Interviewer: The target is a helix-turn-helix DNA binding protein: MKLESAATLRAIMEQRKMSMSRLGRYAGCSKSFISALCVGRKTTCTPQLAERIAEALEVPLSLLFVPHESAVSGRNTQKVGAA

The starting binder is an antibody Fv, numbered sequentially along each chain: VH: EVQLVESGGGLVQPGGSLRLSCAASGFTSKRYVSNWVRQAPGKGLEWVGEIISMERFSTTHYAESVKGRFTISRDDSKNSLYLQMNSLKTEDTAVYYCARHTFRRRLRLPGGPDIFPWGQGTTVTVSS VL: DIVMTQTPLSLSVTPGQPASISCKSSQSLLDGDIYNFLNWVLQKPGQSPQRLIYEGGKKDSGVPDRFSGSGSGTDFTLKISRVEAEDVGVYYCMQDDNPLTFGQGTKLEIK

A model of the two together, with the target as the first chain:
Amino acid sequence: MKLESAATLRAIMEQRKMSMSRLGRYAGCSKSFISALCVGRKTTCTPQLAERIAEALEVPLSLLFVPHESAVSGRNTQKVGAA
Amino acid sequence: EVQLVESGGGLVQPGGSLRLSCAASGFTSKRYVSNWVRQAPGKGLEWVGEIISMERFSTTHYAESVKGRFTISRDDSKNSLYLQMNSLKTEDTAVYYCARHTFRRRLRLPGGPDIFPWGQGTTVTVSS
Amino acid sequence: DIVMTQTPLSLSVTPGQPASISCKSSQSLLDGDIYNFLNWVLQKPGQSPQRLIYEGGKKDSGVPDRFSGSGSGTDFTLKISRVEAEDVGVYYCMQDDNPLTFGQGTKLEIK
Repeated sequence: MKLESAATLRAIMEQRKMSMSRLGRYAGCSKSFISALCVGRKTTCTPQLAERIAEALEVPLSLLFVPHESAVSGRNTQKVGAA
Repeated sequence: EVQLVESGGGLVQPGGSLRLSCAASGFTSKRYVSNWVRQAPGKGLEWVGEIISMERFSTTHYAESVKGRFTISRDDSKNSLYLQMNSLKTEDTAVYYCARHTFRRRLRLPGGPDIFPWGQGTTVTVSS
Repeated sequence: DIVMTQTPLSLSVTPGQPASISCKSSQSLLDGDIYNFLNWVLQKPGQSPQRLIYEGGKKDSGVPDRFSGSGSGTDFTLKISRVEAEDVGVYYCMQDDNPLTFGQGTKLEIK
């Protein structure tokens, strides 16, 4: 799973009063890992961790994360710009 | 109204075991943090442990003084939490409180007001 | 580990007079201006603890206007503008960012 926006993650954490330490404690990862997501040093995590982060913040998974390995190149529904 | 009620306290000899319960009513969230806090006679409040509960998983953490001896568990069908206390020592003598809050901390967000109820406490006495 | 230090540990006040309780933490209780983790809890005689103040200064439901919380970072203050007889008990500062951590308590008595 890939984090779409570090800024969105930080904004939701502020609204939920969820510190980096607390989010790590709730989701079962280190404070350092949460910090890396928040500042953009890291943009991916396991699907399980993405679910735990989203559940801890009480938002839909799709608000924060998109599938990383399914970056649309193999799907029939993606429209490529016309020439 | 949200209420927490502790039960299961009593007199026990050193080395013995007790199981405390914290029953919640009016608390419908499946995402919450619940804490056990104790107060020895004439002393202040001391954190014992927590359970961070979510729909698909939970995590627990304990004070160093009780780690390995105390275990927190939950029973969502009864909206109850338990504190299993093993290898009890005289210094575990205290009134034990549960205190719980949801993850939602702001009134402007869906999920209701930011509240932090405490139970009435249950007394554990560890004495020969 | 966060250490919370309250002063004074005991306070004897004439009714109608102000009271002030200080709480100092060993680490900042603010996370990038996102959240203030300082709470004040009152335990009245023979009762269980109950929260009075959260986020450093927000009053819980039903808390009288005479109570106010202030401070930031590591230094926090609870003030009671005019103490009443029902205010007796032990006041604890508590932080809720990490596992709950409490100050030693301040016993408030009427003189």

How does it sit?

Designer: Heavy-chain Val33, Ile52, Met54 and Phe103 gather around target Tyr26. Salt bridges join heavy-chain Glu50 to target Arg25, and heavy-chain Arg31 and Arg104 to target Glu55 and Glu58. The light chain lies along the target from Glu14 to Arg25. All structures and effects on binding here are computed predictions, not measurements.

Interviewer: How would you characterise the first trial, light-chain D97F?

Designer: Predicted binding is impaired. Asp97 hydrogen-bonds to target Ser19, whereas phenylalanine only grazes target Ser19, Arg22 and Arg25. The binder shifts and loses other contacts, including heavy-chain Val33 against target Tyr26. The starting design stays.

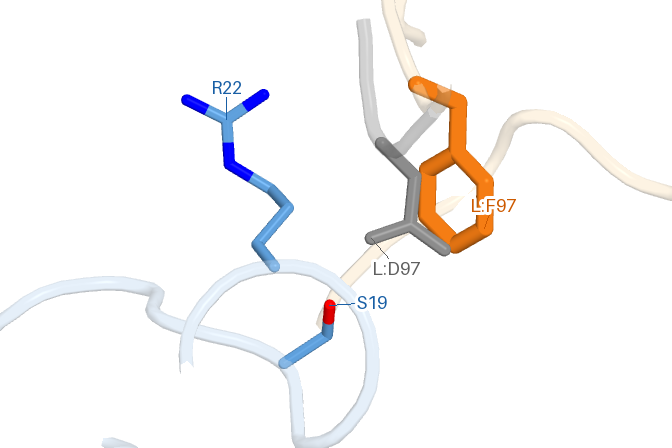
Light-chain D97F near target Ser19 and Arg22, with the old side chain gray, the new one orange and target residues blue. These views use one predicted model apiece and draw its polar contacts as dashes; the text follows the consensus of the predictions, so the two can differ.

Interviewer: Does heavy-chain R104Y tighten or loosen the modelled complex?

Designer: It tightens it. Arginine forms a salt bridge with target Glu58; tyrosine gives that up but rests against both Glu58 and target Arg16. A neutral ring may suit a spot flanked by opposite charges. This becomes the best design so far.

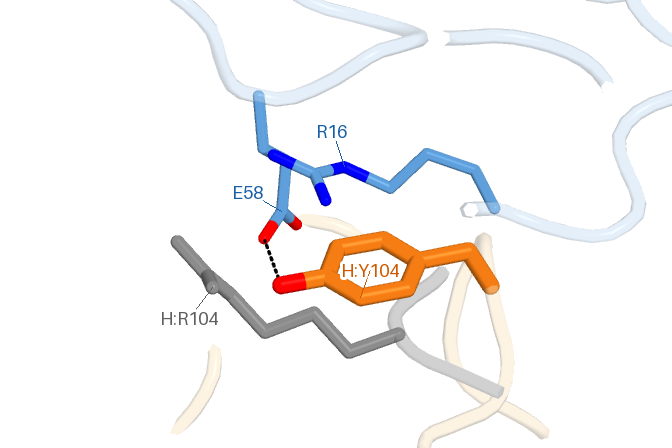
Heavy-chain R104Y with target Arg16 and Glu58.

Interviewer: Is heavy-chain M54F enhancing, neutral or detrimental for affinity?

Designer: Detrimental, by prediction, so methionine stays. Both side chains meet target Tyr26, Glu55 and Ala56, so the contacts don't explain it. A rigid ring may fit less comfortably than a flexible chain.

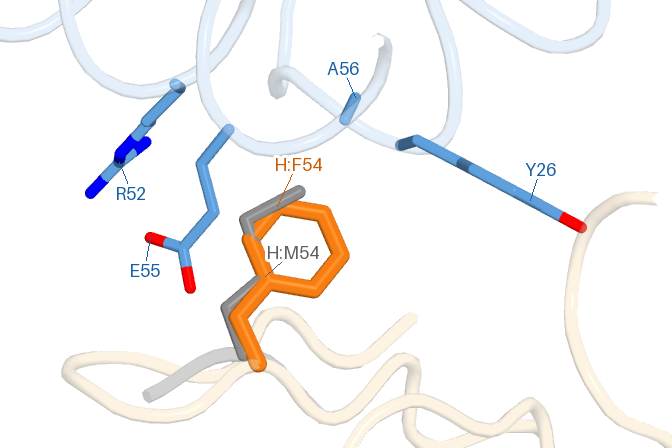
Heavy-chain M54F with target Tyr26, Arg52, Glu55 and Ala56.

Interviewer: Should heavy-chain R31K/R56N bind worse than the best design so far?

Designer: Yes, it is predicted to, and the pair is dropped. Lys31 hydrogen-bonds to the backbone of target Glu55, but lacks arginine's salt bridge to that residue. Asn56 also hydrogen-bonds to target Glu55, giving up a salt bridge to target Glu51. The lost charge pairing may outweigh the new bonds, though neither substitution can be blamed alone.

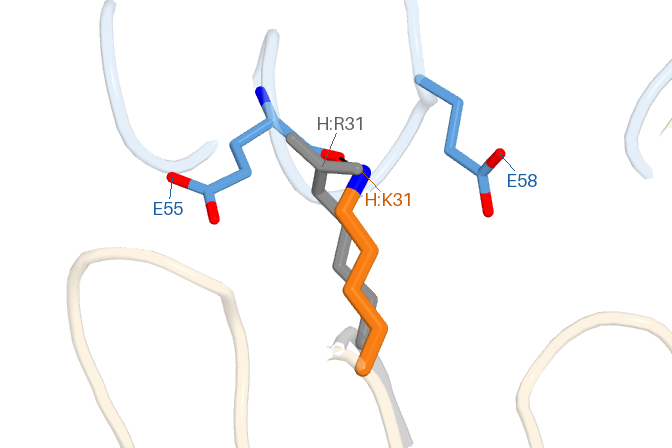
Heavy-chain R31K with target Glu55 and Glu58.

Interviewer: Should I expect heavy-chain H101E to boost binding?

Designer: No, expect a decline. Histidine only brushes target Tyr26, while glutamate gains a salt bridge to target Arg22. However, heavy-chain Arg31 loses its bridge to target Glu55, and heavy-chain Phe103 and Tyr104 leave target Ala56 and Arg16. Those losses may outweigh the gains. Histidine stays.

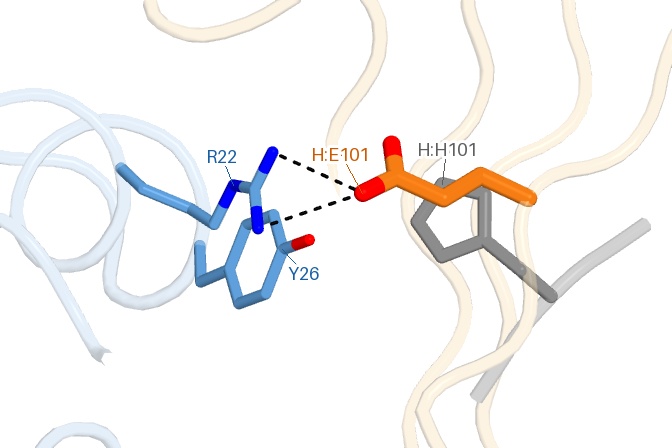
Heavy-chain H101E with target Arg22 and Tyr26.

Interviewer: What happens with heavy-chain E55P/light-chain N98D?

Designer: Predicted binding stays about level, so neither is kept. Proline removes a negative charge close to target Glu55, but also a backbone hydrogen bond to it. Light-chain Asp98 loses asparagine's hydrogen bond to target Ser21 and hardly reaches target Arg25. Gains and losses may cancel.

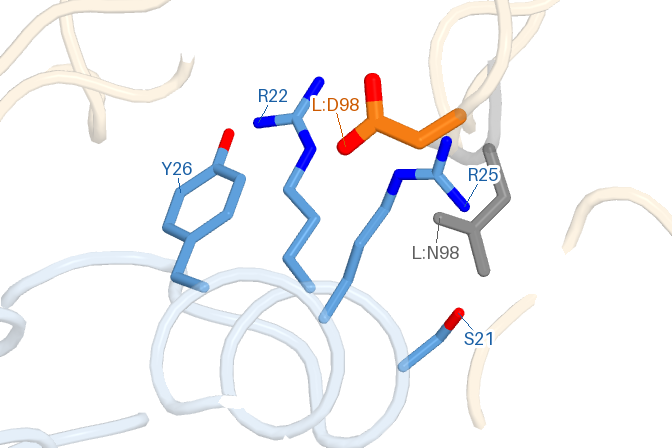
Light-chain N98D with target Ser21, Arg22, Arg25 and Tyr26.

Interviewer: How would you characterise light-chain D31K?

Designer: Computed binding is essentially unchanged. Either side chain lies against target Ser19, suggesting that charge matters little here in this pose. Aspartate stays.

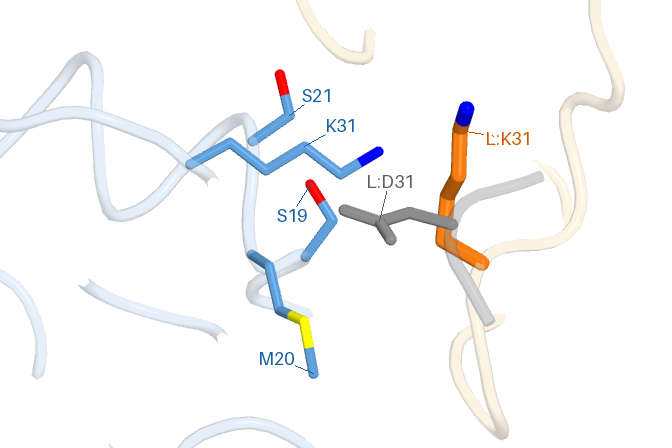
Light-chain D31K with target Ser19, Met20, Ser21 and Lys31.

Interviewer: Does heavy-chain E50W tighten or loosen the complex?

Designer: It loosens the modelled complex greatly. Tryptophan still touches target Arg25, but cannot replace glutamate's salt bridge to it. That charge pair appears important, although the added bulk may also hurt. Glutamate is retained.

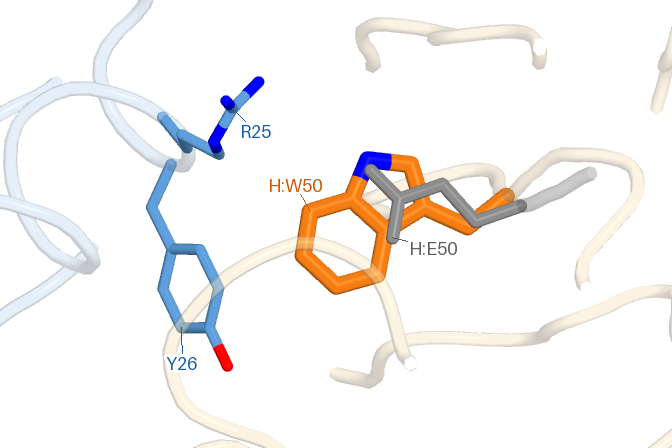
Heavy-chain E50W with target Arg25 and Tyr26.

Interviewer: How would you classify light-chain I34V?

Designer: Neutral for predicted affinity, and not adopted. Isoleucine contacts target Glu14 and Lys17, while the shorter valine just skims Lys17. Those contacts seem to contribute little.

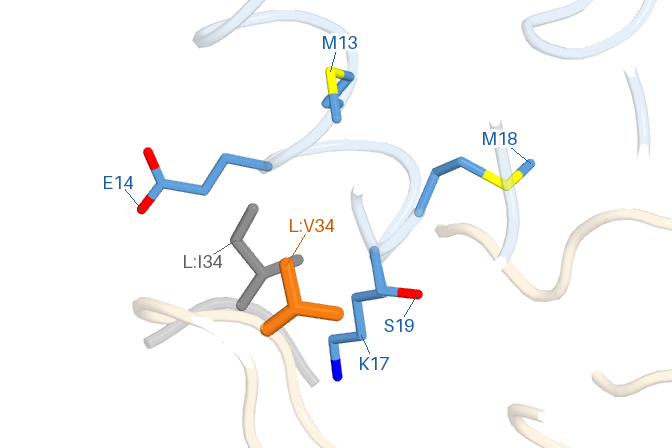
Light-chain I34V with target Met13, Glu14, Lys17, Met18 and Ser19.

Interviewer: Should light-chain G32D/D97F bind worse than the best design so far?

Designer: No, it is predicted to bind better. Where glycine has no lasting contact, Asp32 meets target Ser19 and Met20 and hydrogen-bonds to the Met20 backbone. Phe97 trades the hydrogen bond to target Ser19 for contact with target Ser21. The binder shifts, and light-chain Asp31 replaces light-chain Asn98 in bonding to Ser21.

Since D97F alone hurts the starting design, Asp32 may supply the gain, or the two may cooperate; no trial isolates G32D. Both join heavy-chain R104Y in the best design so far.

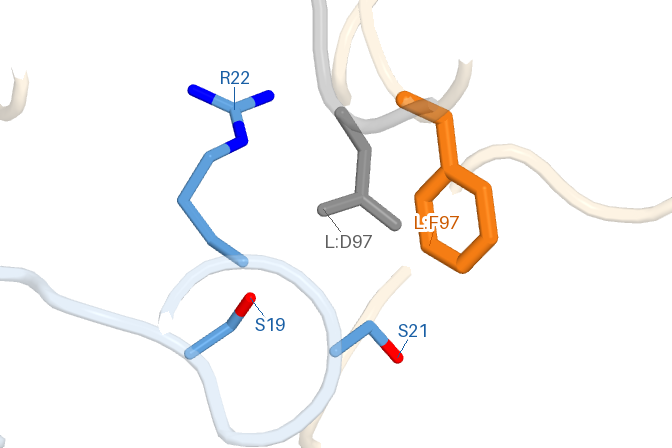
Light-chain D97F with target Ser19, Ser21 and Arg22.

Interviewer: Should I expect a boost from heavy-chain S58D?

Designer: No, expect weaker binding, so serine stays. Neither residue keeps in touch with the target, leaving the decline unexplained by contacts.

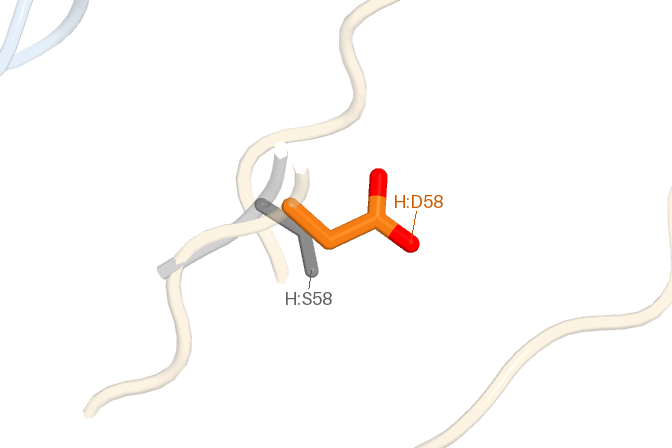
Heavy-chain S58D, with no target residue close enough to draw.

Interviewer: What happens when the binder carries heavy-chain R105G?

Designer: Modelled binding holds roughly steady. Arginine only grazes target Arg16 and Lys17, so glycine seems to forfeit little by losing touch. Next door, heavy-chain Tyr104 swaps its hydrogen bond to target Glu58 for one to the backbone of target Ala56. Arginine remains.

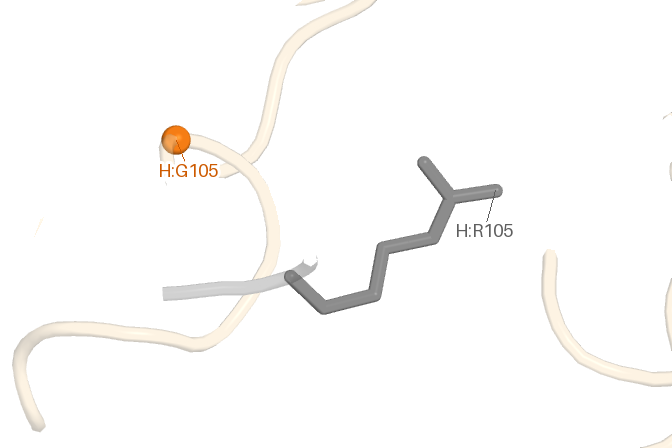
Heavy-chain R105G, with the old binder laid onto the new pose and no target residue close enough to draw.

Interviewer: How would you characterise heavy-chain M54F on the present design?

Designer: Predicted binding is impaired again. Methionine now touches target Arg52, Glu55 and Ala56. Phenylalanine exchanges Arg52 for target Tyr26, while heavy-chain Arg31 loses a salt bridge to target Glu58 and heavy-chain Ile52 leaves target Arg25. The ring may unsettle its neighbours, and is dropped.

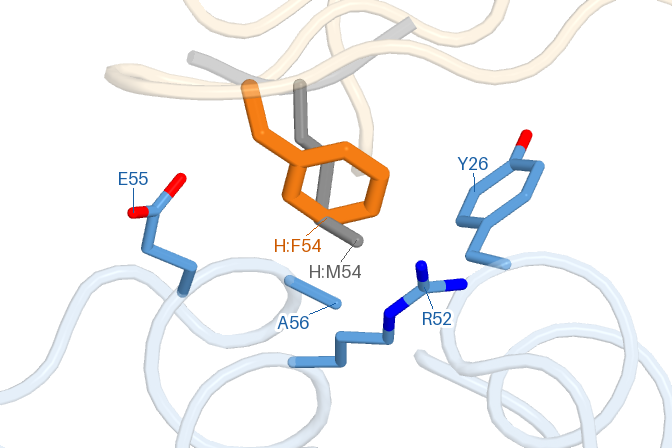
Heavy-chain M54F with target Tyr26, Arg52, Glu55 and Ala56.

Interviewer: Does heavy-chain M54L tighten or loosen the complex?

Designer: Neither; computed binding is about the same. Leucine keeps methionine's contacts with target Arg52 and Glu55, though not Ala56. The site seems to accept an aliphatic chain more readily than a ring. Methionine stays.

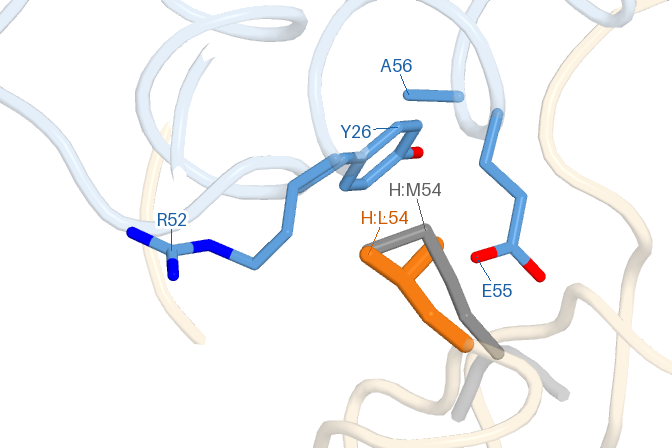
Heavy-chain M54L with target Tyr26, Arg52, Glu55 and Ala56.

Interviewer: Is heavy-chain M54F/H101E enhancing, neutral or detrimental?

Designer: Strongly detrimental in the prediction. Phe54 again exchanges target Arg52 for Tyr26, and Glu101 loses histidine's faint touch on Tyr26 without finding a partner. Heavy-chain Phe103 leaves target Ala56, and the hydrogen bonds from heavy-chain Tyr104 to target Glu58 and light-chain Asp31 to target Ser21 disappear. Each substitution hurts separately, so their costs plausibly combine. Neither is kept.

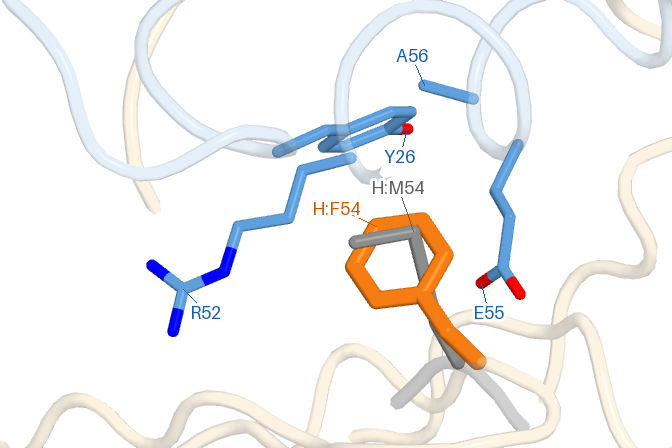
Heavy-chain M54F with target Tyr26, Arg52, Glu55 and Ala56.

Interviewer: Should heavy-chain Y104H bind worse than the best design so far?

Designer: No, expect about the same. Tyrosine contacts target Arg16, Met18 and Glu58, hydrogen-bonding to Glu58. Histidine contacts target Arg16, Leu57 and Glu58, hydrogen-bonding to the Ala56 backbone. Either polar ring seems to serve, and tyrosine stays.

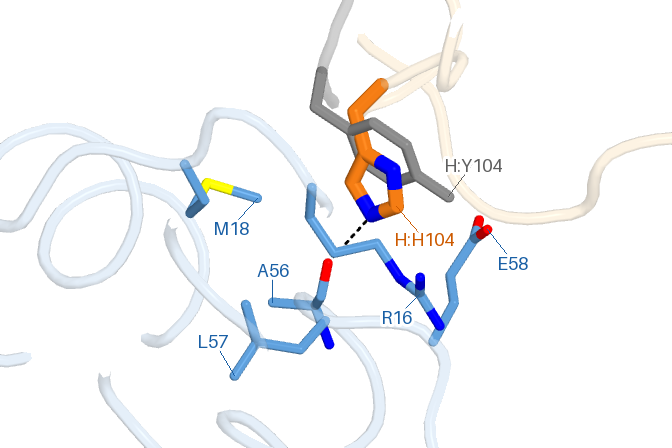
Heavy-chain Y104H with target Arg16, Met18, Ala56, Leu57 and Glu58.

Interviewer: Which design is best overall?

Designer: The one carrying heavy-chain R104Y and light-chain G32D/D97F. Its predicted binding is far better than the starting design's, with moderate confidence in the modelled interface.

Its sequence is: VH: EVQLVESGGGLVQPGGSLRLSCAASGFTSKRYVSNWVRQAPGKGLEWVGEIISMERFSTTHYAESVKGRFTISRDDSKNSLYLQMNSLKTEDTAVYYCARHTFYRRLRLPGGPDIFPWGQGTTVTVSS VL: DIVMTQTPLSLSVTPGQPASISCKSSQSLLDDDIYNFLNWVLQKPGQSPQRLIYEGGKKDSGVPDRFSGSGSGTDFTLKISRVEAEDVGVYYCMQDFNPLTFGQGTKLEIK

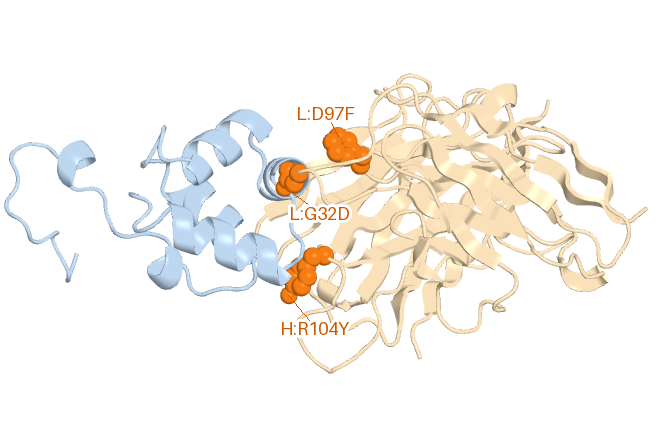
The whole final complex, with the target pale blue, the binder pale orange and side chains that differ from the start as orange spheres.

Interviewer: What does this target want from a binder?

Designer: The predictions favor hydrophobic contact around target Tyr26 and Ala56, bordered by complementary charges. Heavy-chain Val33, Ile52 and Phe103 supply that contact, though no trial varies them. They are best accompanied by methionine or leucine at heavy-chain 54, glutamate at 50 facing target Arg25, and a polar ring at 104 between target Arg16 and Glu58. Heavy-chain Arg31 and Arg56 are favored as a pair over lysine and asparagine.

On the light chain, the predictions favor Asp32 and Phe97 together, against target Ser19 to Ser21. They argue against light-chain Phe97 alone, and against heavy-chain Trp50, Phe54, Asp58 and Glu101. A new salt bridge seems to be no advantage when it comes at the expense of the surrounding interface.